Scientist: An arginine stands on one helix of this site, a turn away from a phenylalanine, putting a charge beside an aromatic surface. The target is a bacterial nuclear transport factor 2 family protein, and the binder is a nanobody.

The target sequence is MPSHEEAIALFARRRDAWLGEDVDAYLALWAEDMTFQSPVHESPLRGRAAFGELVRRSFAFSRPVAFEFTHIAVHGATVLAEWKIAIERRDGGRRIEWWGMSVAEIHDGLIHTWREYWNPAVFTL

The starting nanobody is QVQLQESGGGLVQAGGSLRLSCAASGSKVSFDQAGWYRQAPGKQREFVAISFLGLTRYAGSVKGRFTISRDNAKNTVYLQMNSLEPEDTAVYYCNVWVNGKDYWGQGTQVTVSA

Backbone model:
């Protein structure tokens, strides 16, 4: 079970890896059999290999600009986080900013599940 | 398993328009990425348009003329092609990426006459 300090450190490493577009360092924070779910997924994306493809593809469209975990609360292995994030589109430089909430399960210093909640209307359809 | 079926191809005069459709069947899934590629005779398959989680990219040769869109309720991806040129003549392939896997359609022929 993570301490609050351990959760902060894990998410700081996640932020740094994402901002640096370091896919290997980013994926090292996740369990091999992890799941990832967001408002744009009807069912969880499963497995670190598939998640790594999602991350790599996202960098083809957007440059990471900012990532901040503004609030972190820990209850056993469950971690609740509020965060702010920003990207720039690579084909036009348009900045998109949004924020959200997530529920994570963290075991042995690795993220096993991540569910995030945010308003998908921030992207043009 | 996801199966893709393109439709909407055909013969059109230069300056005309076509709308390609790509319908997904087999299971009800949200696509993380959807795209259109094309292959002219004797050429390698080339990128045309991609939609990734609401963000879009277009090949330079089609930007401003082609628009990718999707209808999540119908699990269908579209390519609206305007101001068509003879150089757009190719077989157009739909691609979707879901949960770590790429799926491809069989292609639909688009022919643009001068």
């Amino acid at each position: 079970m993570p301490s609050h300090e351990e959760a902060i450190a894990l998410f700081a490493r996640r932020r740094d890896a994402w901002l640096g577009e370091d896919v290997d360092a980013y994926l090292a924070l996740w369990a091999e059999d992890m799941t990832f779910q967001s408002p744009v997924h009807e069912s969880p994306l499963r497995g670190r290999a598939a998640f790594g493809e999602l991350v790599r593809r996202s960098f083809a469209f957007s440059r990471p600009v900012a990532f901040e975990f503004t609030h972190i609360a820990v209850h056993g292995a469950t971690v609740l986080a509020e965060w702010k994030i920003a990207i720039e589109r690579r084909d036009g430089g348009r900045r998109i900013e949004w924020w959200g909430m997530s529920v994570a399960e963290i075991h042995d210093g690795l993220i096993h599940t991540w569910r995030e909640y945010w308003n998908p209307a921030v992207f043009t359809l | 398993q996801v199966q893709l079926q393109e439709s909407g191809g055909g013969l059109v005069q230069a300056g005309g328009s076509l709308r390609l459709s790509c319908a997904a069947s087999g299971s009800k899934v949200s696509f993380d990425q959807a795209g259109w590629y094309r292959q002219a005779p004797g050429k390698q398959r080339e990128f045309v348009a991609i939609s990734f989680l609401g963000l879009t990219r277009y090949a330079g040769s089609v930007k401003g003329r082609f628009t990718i869109s999707r209808d999540n309720a119908k699990n269908t991806v579209y390519l609206q092609m305007n101001s068509l040129e003879p150089e757009d003549t190719a077989v157009y392939y739909c691609n979707v990426w879901v949960n770590g896997k790429d799926y491809w359609g069989q292609g639909t022929q688009v022919t643009v006459s001068a």

Numbering runs sequentially along each chain, without an antibody scheme. How do the two meet?

Colleague: Structures and outcomes here are all computed, with each effect judged by a prediction model's rating of the interface and nothing measured in a lab. That arginine is the target's Arg57, which forms a salt bridge with the binder's Asp102 and a hydrogen bond with its Gln33. The binder's Phe52 and Trp97 lie along the same helix, while its Ile50, Leu55 and Arg57 gather around the target's Phe61. The binder's Asp32 hydrogen-bonds to the target's His41 on a nearby loop.

Scientist: What does S30G, in CDR1, do in the first round?

Colleague: Predicted binding is essentially unchanged. Ser30 only grazes the target's Val40 and Glu42, and glycine makes no lasting contact, so there seems little to lose. The starting design remains the running best.

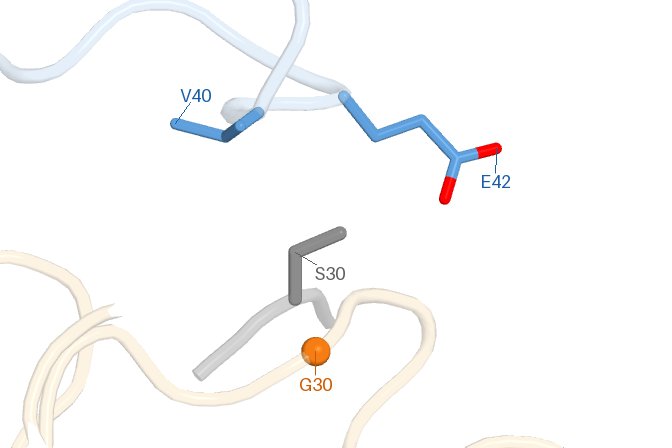
S30G near the target's Val40 and Glu42, with the old side chain gray, the new one orange and target residues blue. The close-ups each come from a single predicted structure, whose polar contacts are dashed; only those that persist from model to model count as bonds in the text.

Scientist: What about L55G, in CDR2?

Colleague: The modelled interaction gets weaker. Leu55 rests against the target's Phe61, Arg89 and Phe123, and with glycine the binder can't be placed reliably. Removing the side chain probably gives up useful hydrophobic contact, so leucine stays.

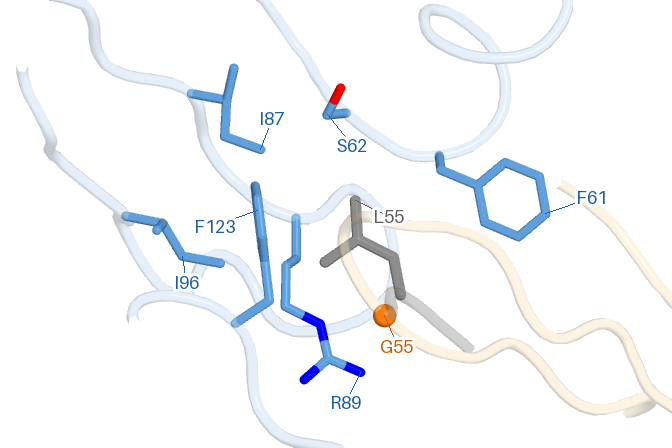
L55G laid onto the earlier pose, near the target's Phe61, Arg89 and Phe123.

Scientist: And G100I, in CDR3?

Colleague: It is expected to reduce affinity and isn't kept. Gly100 just brushes the target's Ala50, and the variant's placement is uncertain. A branched side chain might crowd the helix or strain the CDR3 turn, but so faint a contact doesn't settle the cause.

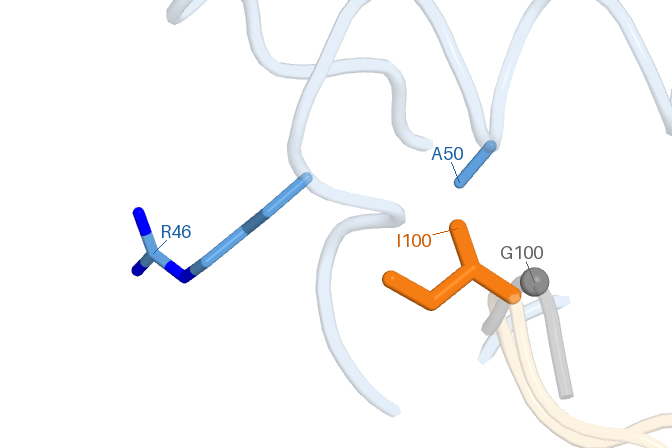
G100I laid onto the earlier pose, beside the target's Arg46 and Ala50.

Scientist: The next round combines I50F/N99Y. How does that fare?

Colleague: It is inferior by the score, and both mutations are dropped. The binder's Ile50 leans on the target's Phe61, while Asn99 in CDR3 skims Pro44, Leu45, Arg46 and Ala50. With both rings added, no dependable arrangement emerges. Either might be too bulky, and the pair can't tell us which.

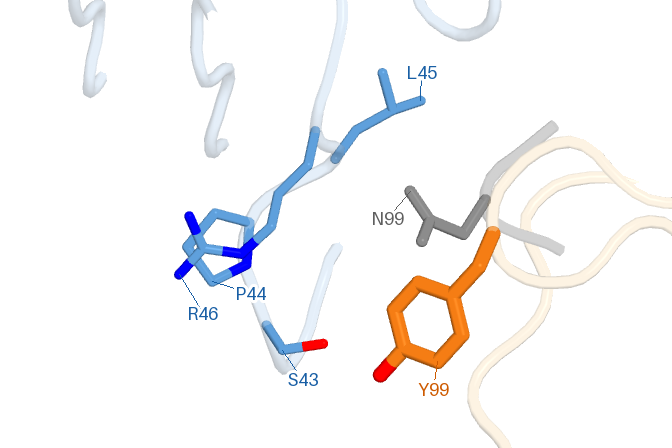
N99Y laid onto the earlier pose, by the target's Pro44, Leu45 and Arg46.

Scientist: What happens with F52Y/W97Y?

Colleague: The pair is predicted to destabilize the complex, so it is set aside. Phe52 covers the target's Leu54, Arg57, Ser58 and Phe61, and Trp97 covers Glu53, Leu54 and Arg57. The model is unsure where the variant sits. Burying a hydroxyl at 52 or shrinking the ring at 97 could each be costly.

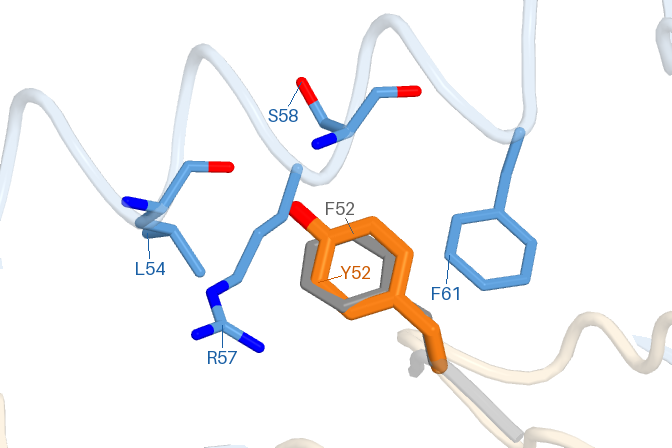
F52Y laid onto the earlier pose, against the target's Leu54, Arg57, Ser58 and Phe61.

Scientist: What does G54L do, back in CDR2?

Colleague: Predicted binding is improved, and this becomes the running best. The binder's Gly54 hardly reaches the target's Thr124, whereas leucine nestles against Val40, Trp118, Pro120 and Phe123. Those side chains form a hydrophobic patch, and covering it with a nonpolar group is the likely source of the gain.

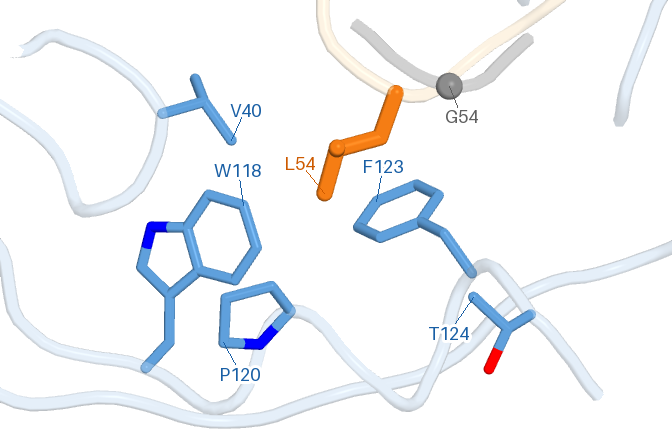
G54L among the target's Val40, Trp118, Pro120 and Phe123.

Scientist: On that design, what about I50P?

Colleague: The modelled interaction gets much weaker, so isoleucine stays. Ile50 touches the target's Phe61, and the proline variant has no trustworthy placement. Proline lacks a backbone amide hydrogen and restricts the chain, so it may distort the strand leading into CDR2.

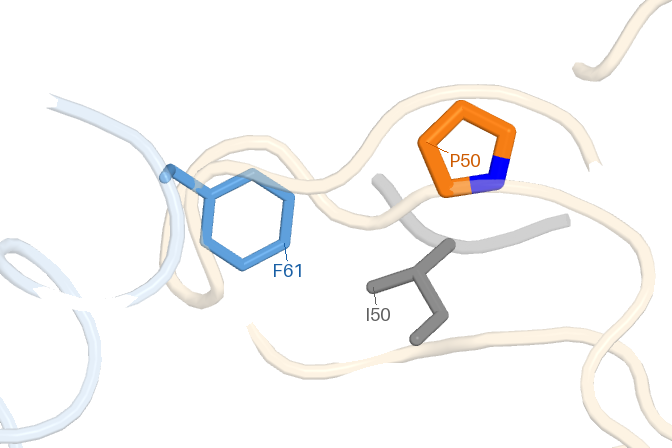
I50P laid onto the earlier pose, next to the target's Phe61.

Scientist: And Q33A, in CDR1?

Colleague: It is expected to reduce affinity and isn't carried forward. Gln33 lies against the target's Arg57 and hydrogen-bonds to it. Alanine is short and can't make that bond, which may be why the predicted arrangement becomes uncertain.

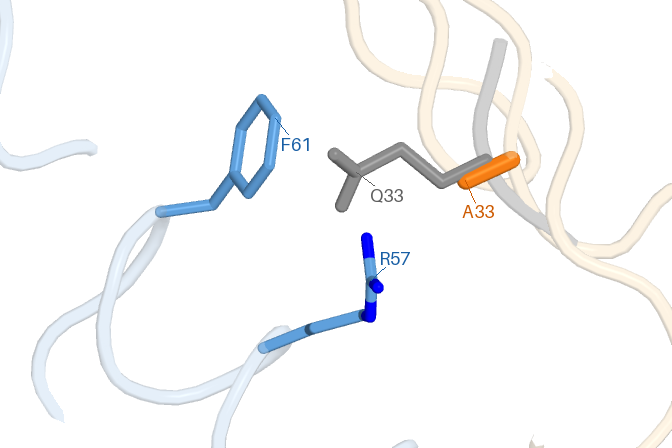
Q33A near the target's Arg57 and Phe61.

Scientist: How does I50V compare?

Colleague: Predicted binding is about the same, and the running best keeps Ile50. Valine touches the target's Phe61 just as isoleucine does. Both are branched, hydrophobic and comfortable in a strand, so the missing carbon seems to matter little.

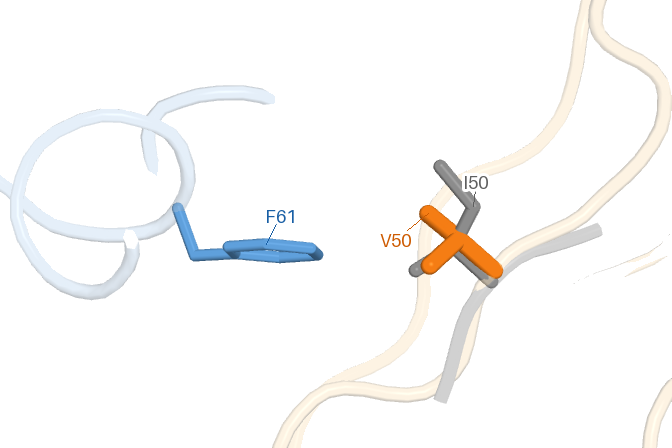
I50V beside the target's Phe61.

Scientist: What comes of S30D/R57I, which changes the binder's own arginine?

Colleague: The pair is superior by the score and joins the running best. In the preceding design, Ser30 hydrogen-bonds to the target's Glu42. Asp30 lies against that residue and hydrogen-bonds to the backbone of Glu42 and Ser43, though it brings two negative charges close together. At binder position 57, arginine touches the target's Phe61 and Asp91, while isoleucine keeps only Phe61. That ring also gains contact with the binder's Gln33 and loses it with Leu55. The backbone bonds may help, as may a nonpolar neighbor for the ring, but neither mutation can be credited separately.

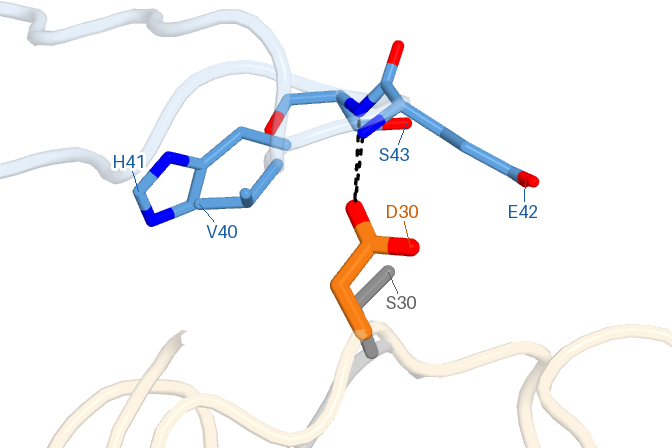
S30D at the target loop carrying Val40, His41, Glu42 and Ser43.

Scientist: What about L53P, in CDR2?

Colleague: It is predicted to destabilize the complex severely and is discarded. The binder's Leu53 now rests on the target's Leu54, and with proline the model finds no convincing fit. Proline may both give up that hydrophobic contact and bend the loop carrying the binder's Phe52 and Leu54.

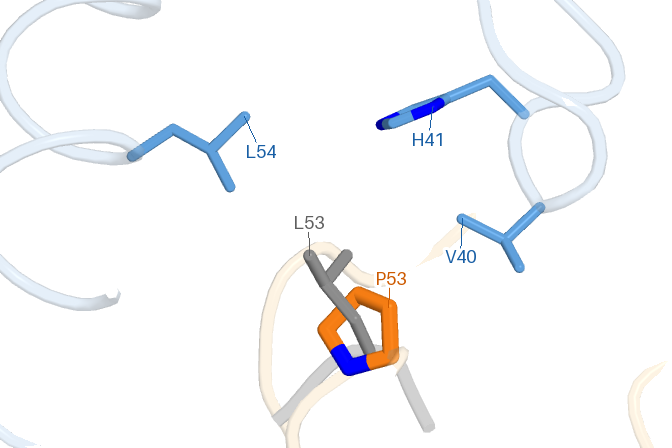
L53P laid onto the earlier pose, near the target's Val40, His41 and Leu54.

Scientist: And L55F?

Colleague: Predicted binding is reduced, so leucine stays. Leu55 touches the target's Phe123, and phenylalanine adds Ile87 and Ile96, but the binder's Gln33 loses contact with the target's Phe61. The ring may shift the binder slightly. Since glycine also scores lower here, a medium-sized side chain seems to fit best.

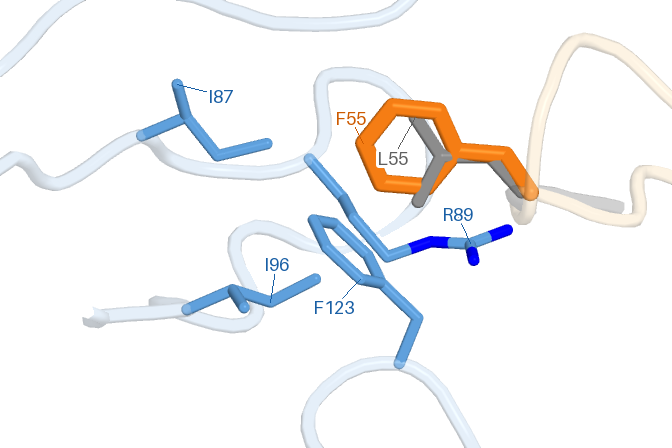
L55F among the target's Ile87, Arg89, Ile96 and Phe123.

Scientist: What does D102Q do, in CDR3?

Colleague: It is expected to reduce affinity sharply, and aspartate is retained. Asp102 forms the salt bridge with the target's Arg57, and the glutamine variant can't be positioned with confidence. Glutamine can hydrogen-bond but is neutral, which suggests the negative charge matters.

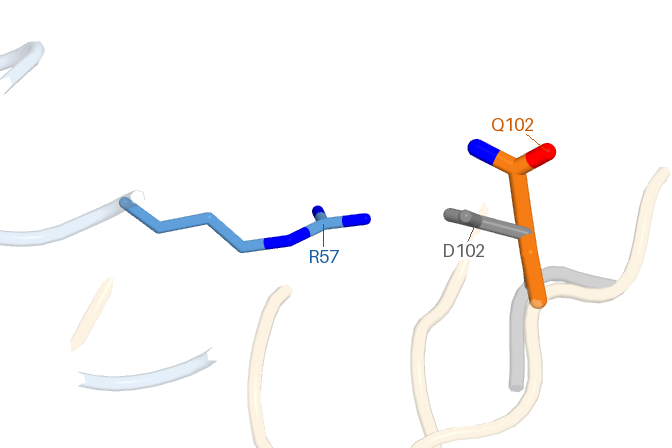
D102Q laid onto the earlier pose, facing the target's Arg57.

Scientist: How about F52Y/D102L together?

Colleague: That pair is far inferior by the score and isn't kept. It adds a hydroxyl where Phe52 meets the target's helix and removes the charge paired with the target's Arg57, leaving the placement unresolved. Losing the salt bridge could be enough, given the previous round, so the tyrosine's own effect remains unknown.

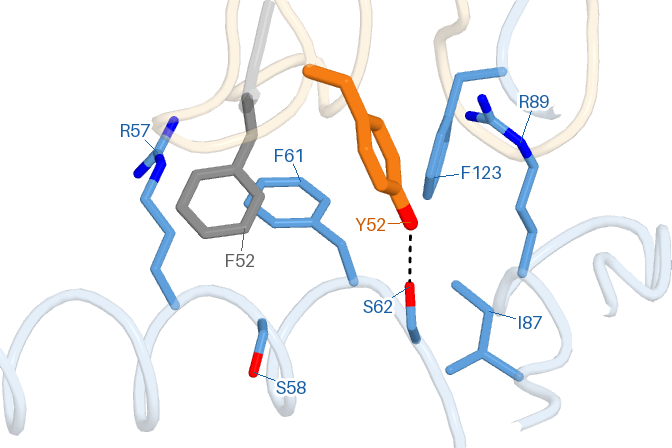
F52Y with nearby target residues, including Arg57, Ser58, Phe61 and Phe123.

Scientist: And L53Y/G100T?

Colleague: The modelled interaction gets far weaker, and neither mutation stays. The binder's Leu53 sits on the target's Leu54 and Gly100 skims Ala50, but the variant has no reliable orientation. Tyrosine may be too large, or threonine may fit poorly, as isoleucine seems to at 100. Their effects can't be separated.

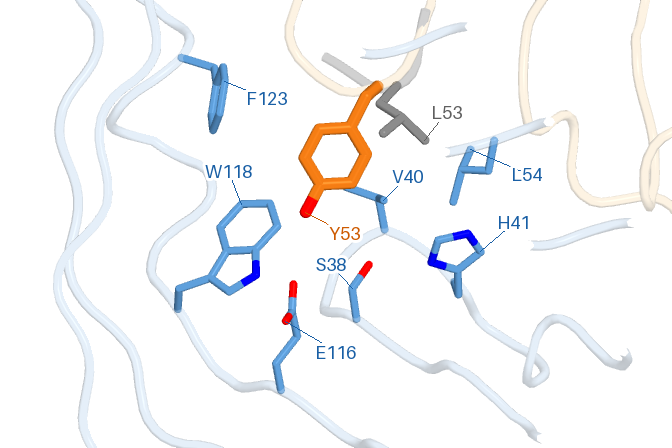
L53Y laid onto the earlier pose, near the target's Val40, His41, Leu54 and Trp118.

Scientist: What happens in the round with L53A/I57Y?

Colleague: Predicted binding is reduced, and the running best stands. Ala53 makes no consistent contact, giving up leucine's hold on the target's Leu54. The binder's Tyr57 keeps isoleucine's contact with Phe61 and extends to Arg89 and Asp91, while its Leu55 picks up the target's Ile96. Contacts are both lost and gained, and this round alone can't assign the decline.

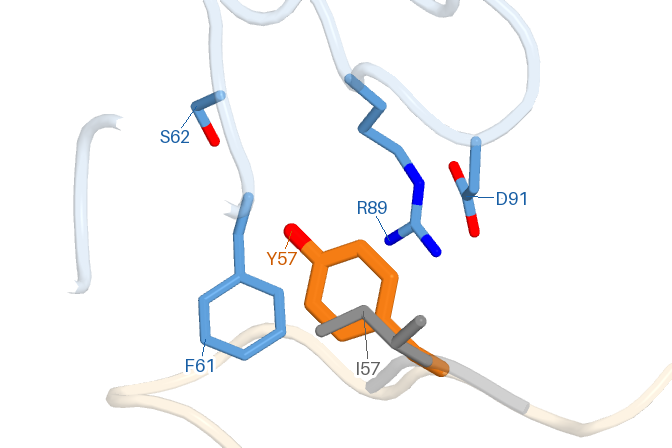
I57Y near the target's Phe61, Ser62, Arg89 and Asp91.

Scientist: What about D102W?

Colleague: It is predicted to destabilize the complex strongly and is dropped. Tryptophan can stack against arginine, but here the bridge to the target's Arg57 is forfeited and no credible fit replaces it. Polar, aliphatic and aromatic replacements all accompany large losses, pointing to the charge they share in lacking.

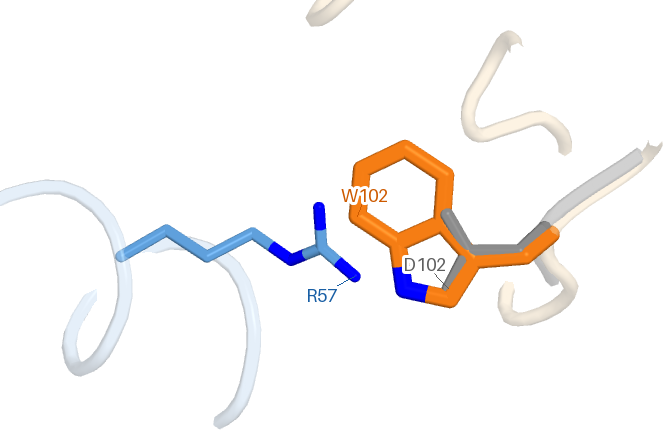
D102W laid onto the earlier pose, beside the target's Arg57.

Scientist: And I57Y by itself?

Colleague: It is expected to enhance affinity and becomes the running best. Where isoleucine touches only the target's Phe61, tyrosine also reaches Arg89 and Asp91 and hydrogen-bonds to Ser62. The binder's Leu55 again gains the target's Ile96. A ring with a polar tip seems well suited to this mixed surface. It also implicates L53A in the earlier pair's decline, where the Ser62 bond is absent.

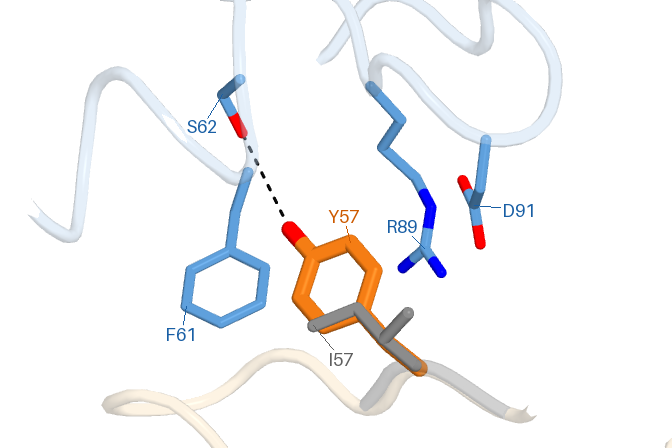
I57Y among the target's Phe61, Ser62, Arg89 and Asp91.

Scientist: What does L54G do to that design?

Colleague: Predicted binding is greatly reduced, so leucine stays. The binder's Leu54 covers the target's Val40, Trp118, Pro120 and Phe123, while glycine only grazes Phe123. A salt bridge between the binder's Lys28 and the target's Glu42 disappears too. This mirrors G54L and supports the inference that filling the patch matters.

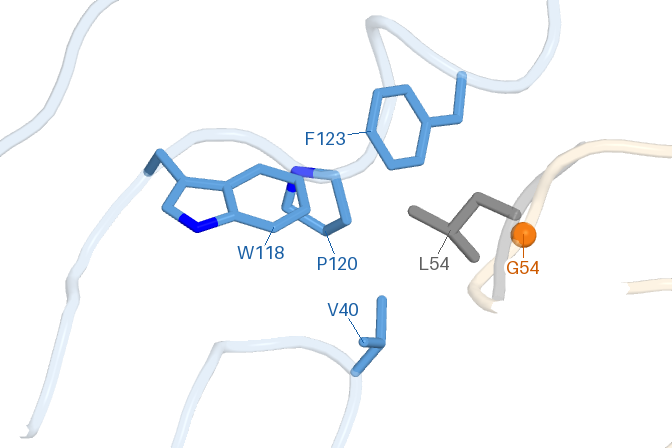
L54G by the target's Val40, Trp118, Pro120 and Phe123.

Scientist: Which design is best overall?

Colleague: The one carrying S30D/G54L/R57Y relative to the start. It is far superior by the score, although its predicted interface is only moderately confident.

Its sequence is QVQLQESGGGLVQAGGSLRLSCAASGSKVDFDQAGWYRQAPGKQREFVAISFLLLTYYAGSVKGRFTISRDNAKNTVYLQMNSLEPEDTAVYYCNVWVNGKDYWGQGTQVTVSA

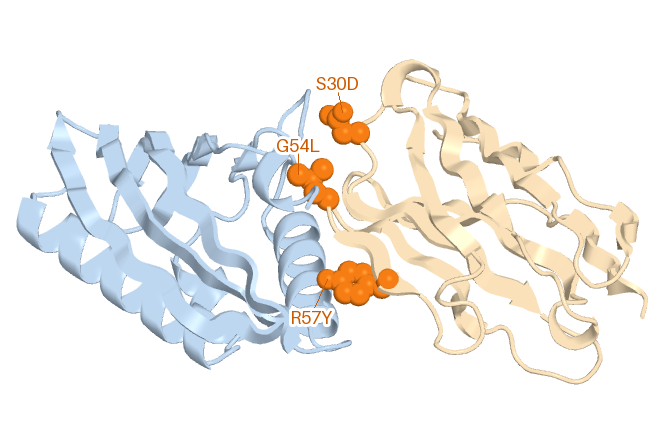
The final complex, with the target pale blue, the binder pale orange and side chains that differ from the start as orange spheres.

Scientist: So what does this target want from a binder?

Colleague: The predictions favor a negative charge at binder position 102 and a hydrogen-bonding glutamine at 33, both facing the target's Arg57. They favor leucine at 54 to cover the Val40, Trp118, Pro120 and Phe123 patch, and tyrosine at 57 to span Phe61 and its polar neighbors. Leucine suits binder positions 53 and 55, and either isoleucine or valine suits 50.

The binder's Phe52 and Trp97 cover the helix and look worth keeping, though they are only changed in pairs. Its Asp30 bonds to the target's loop backbone, but its separate benefit is unproven. The predictions argue against neutralizing 102, putting proline at 50 or 53, stripping the side chains from 33, 53, 54 or 55, and adding bulk at 55 or 100.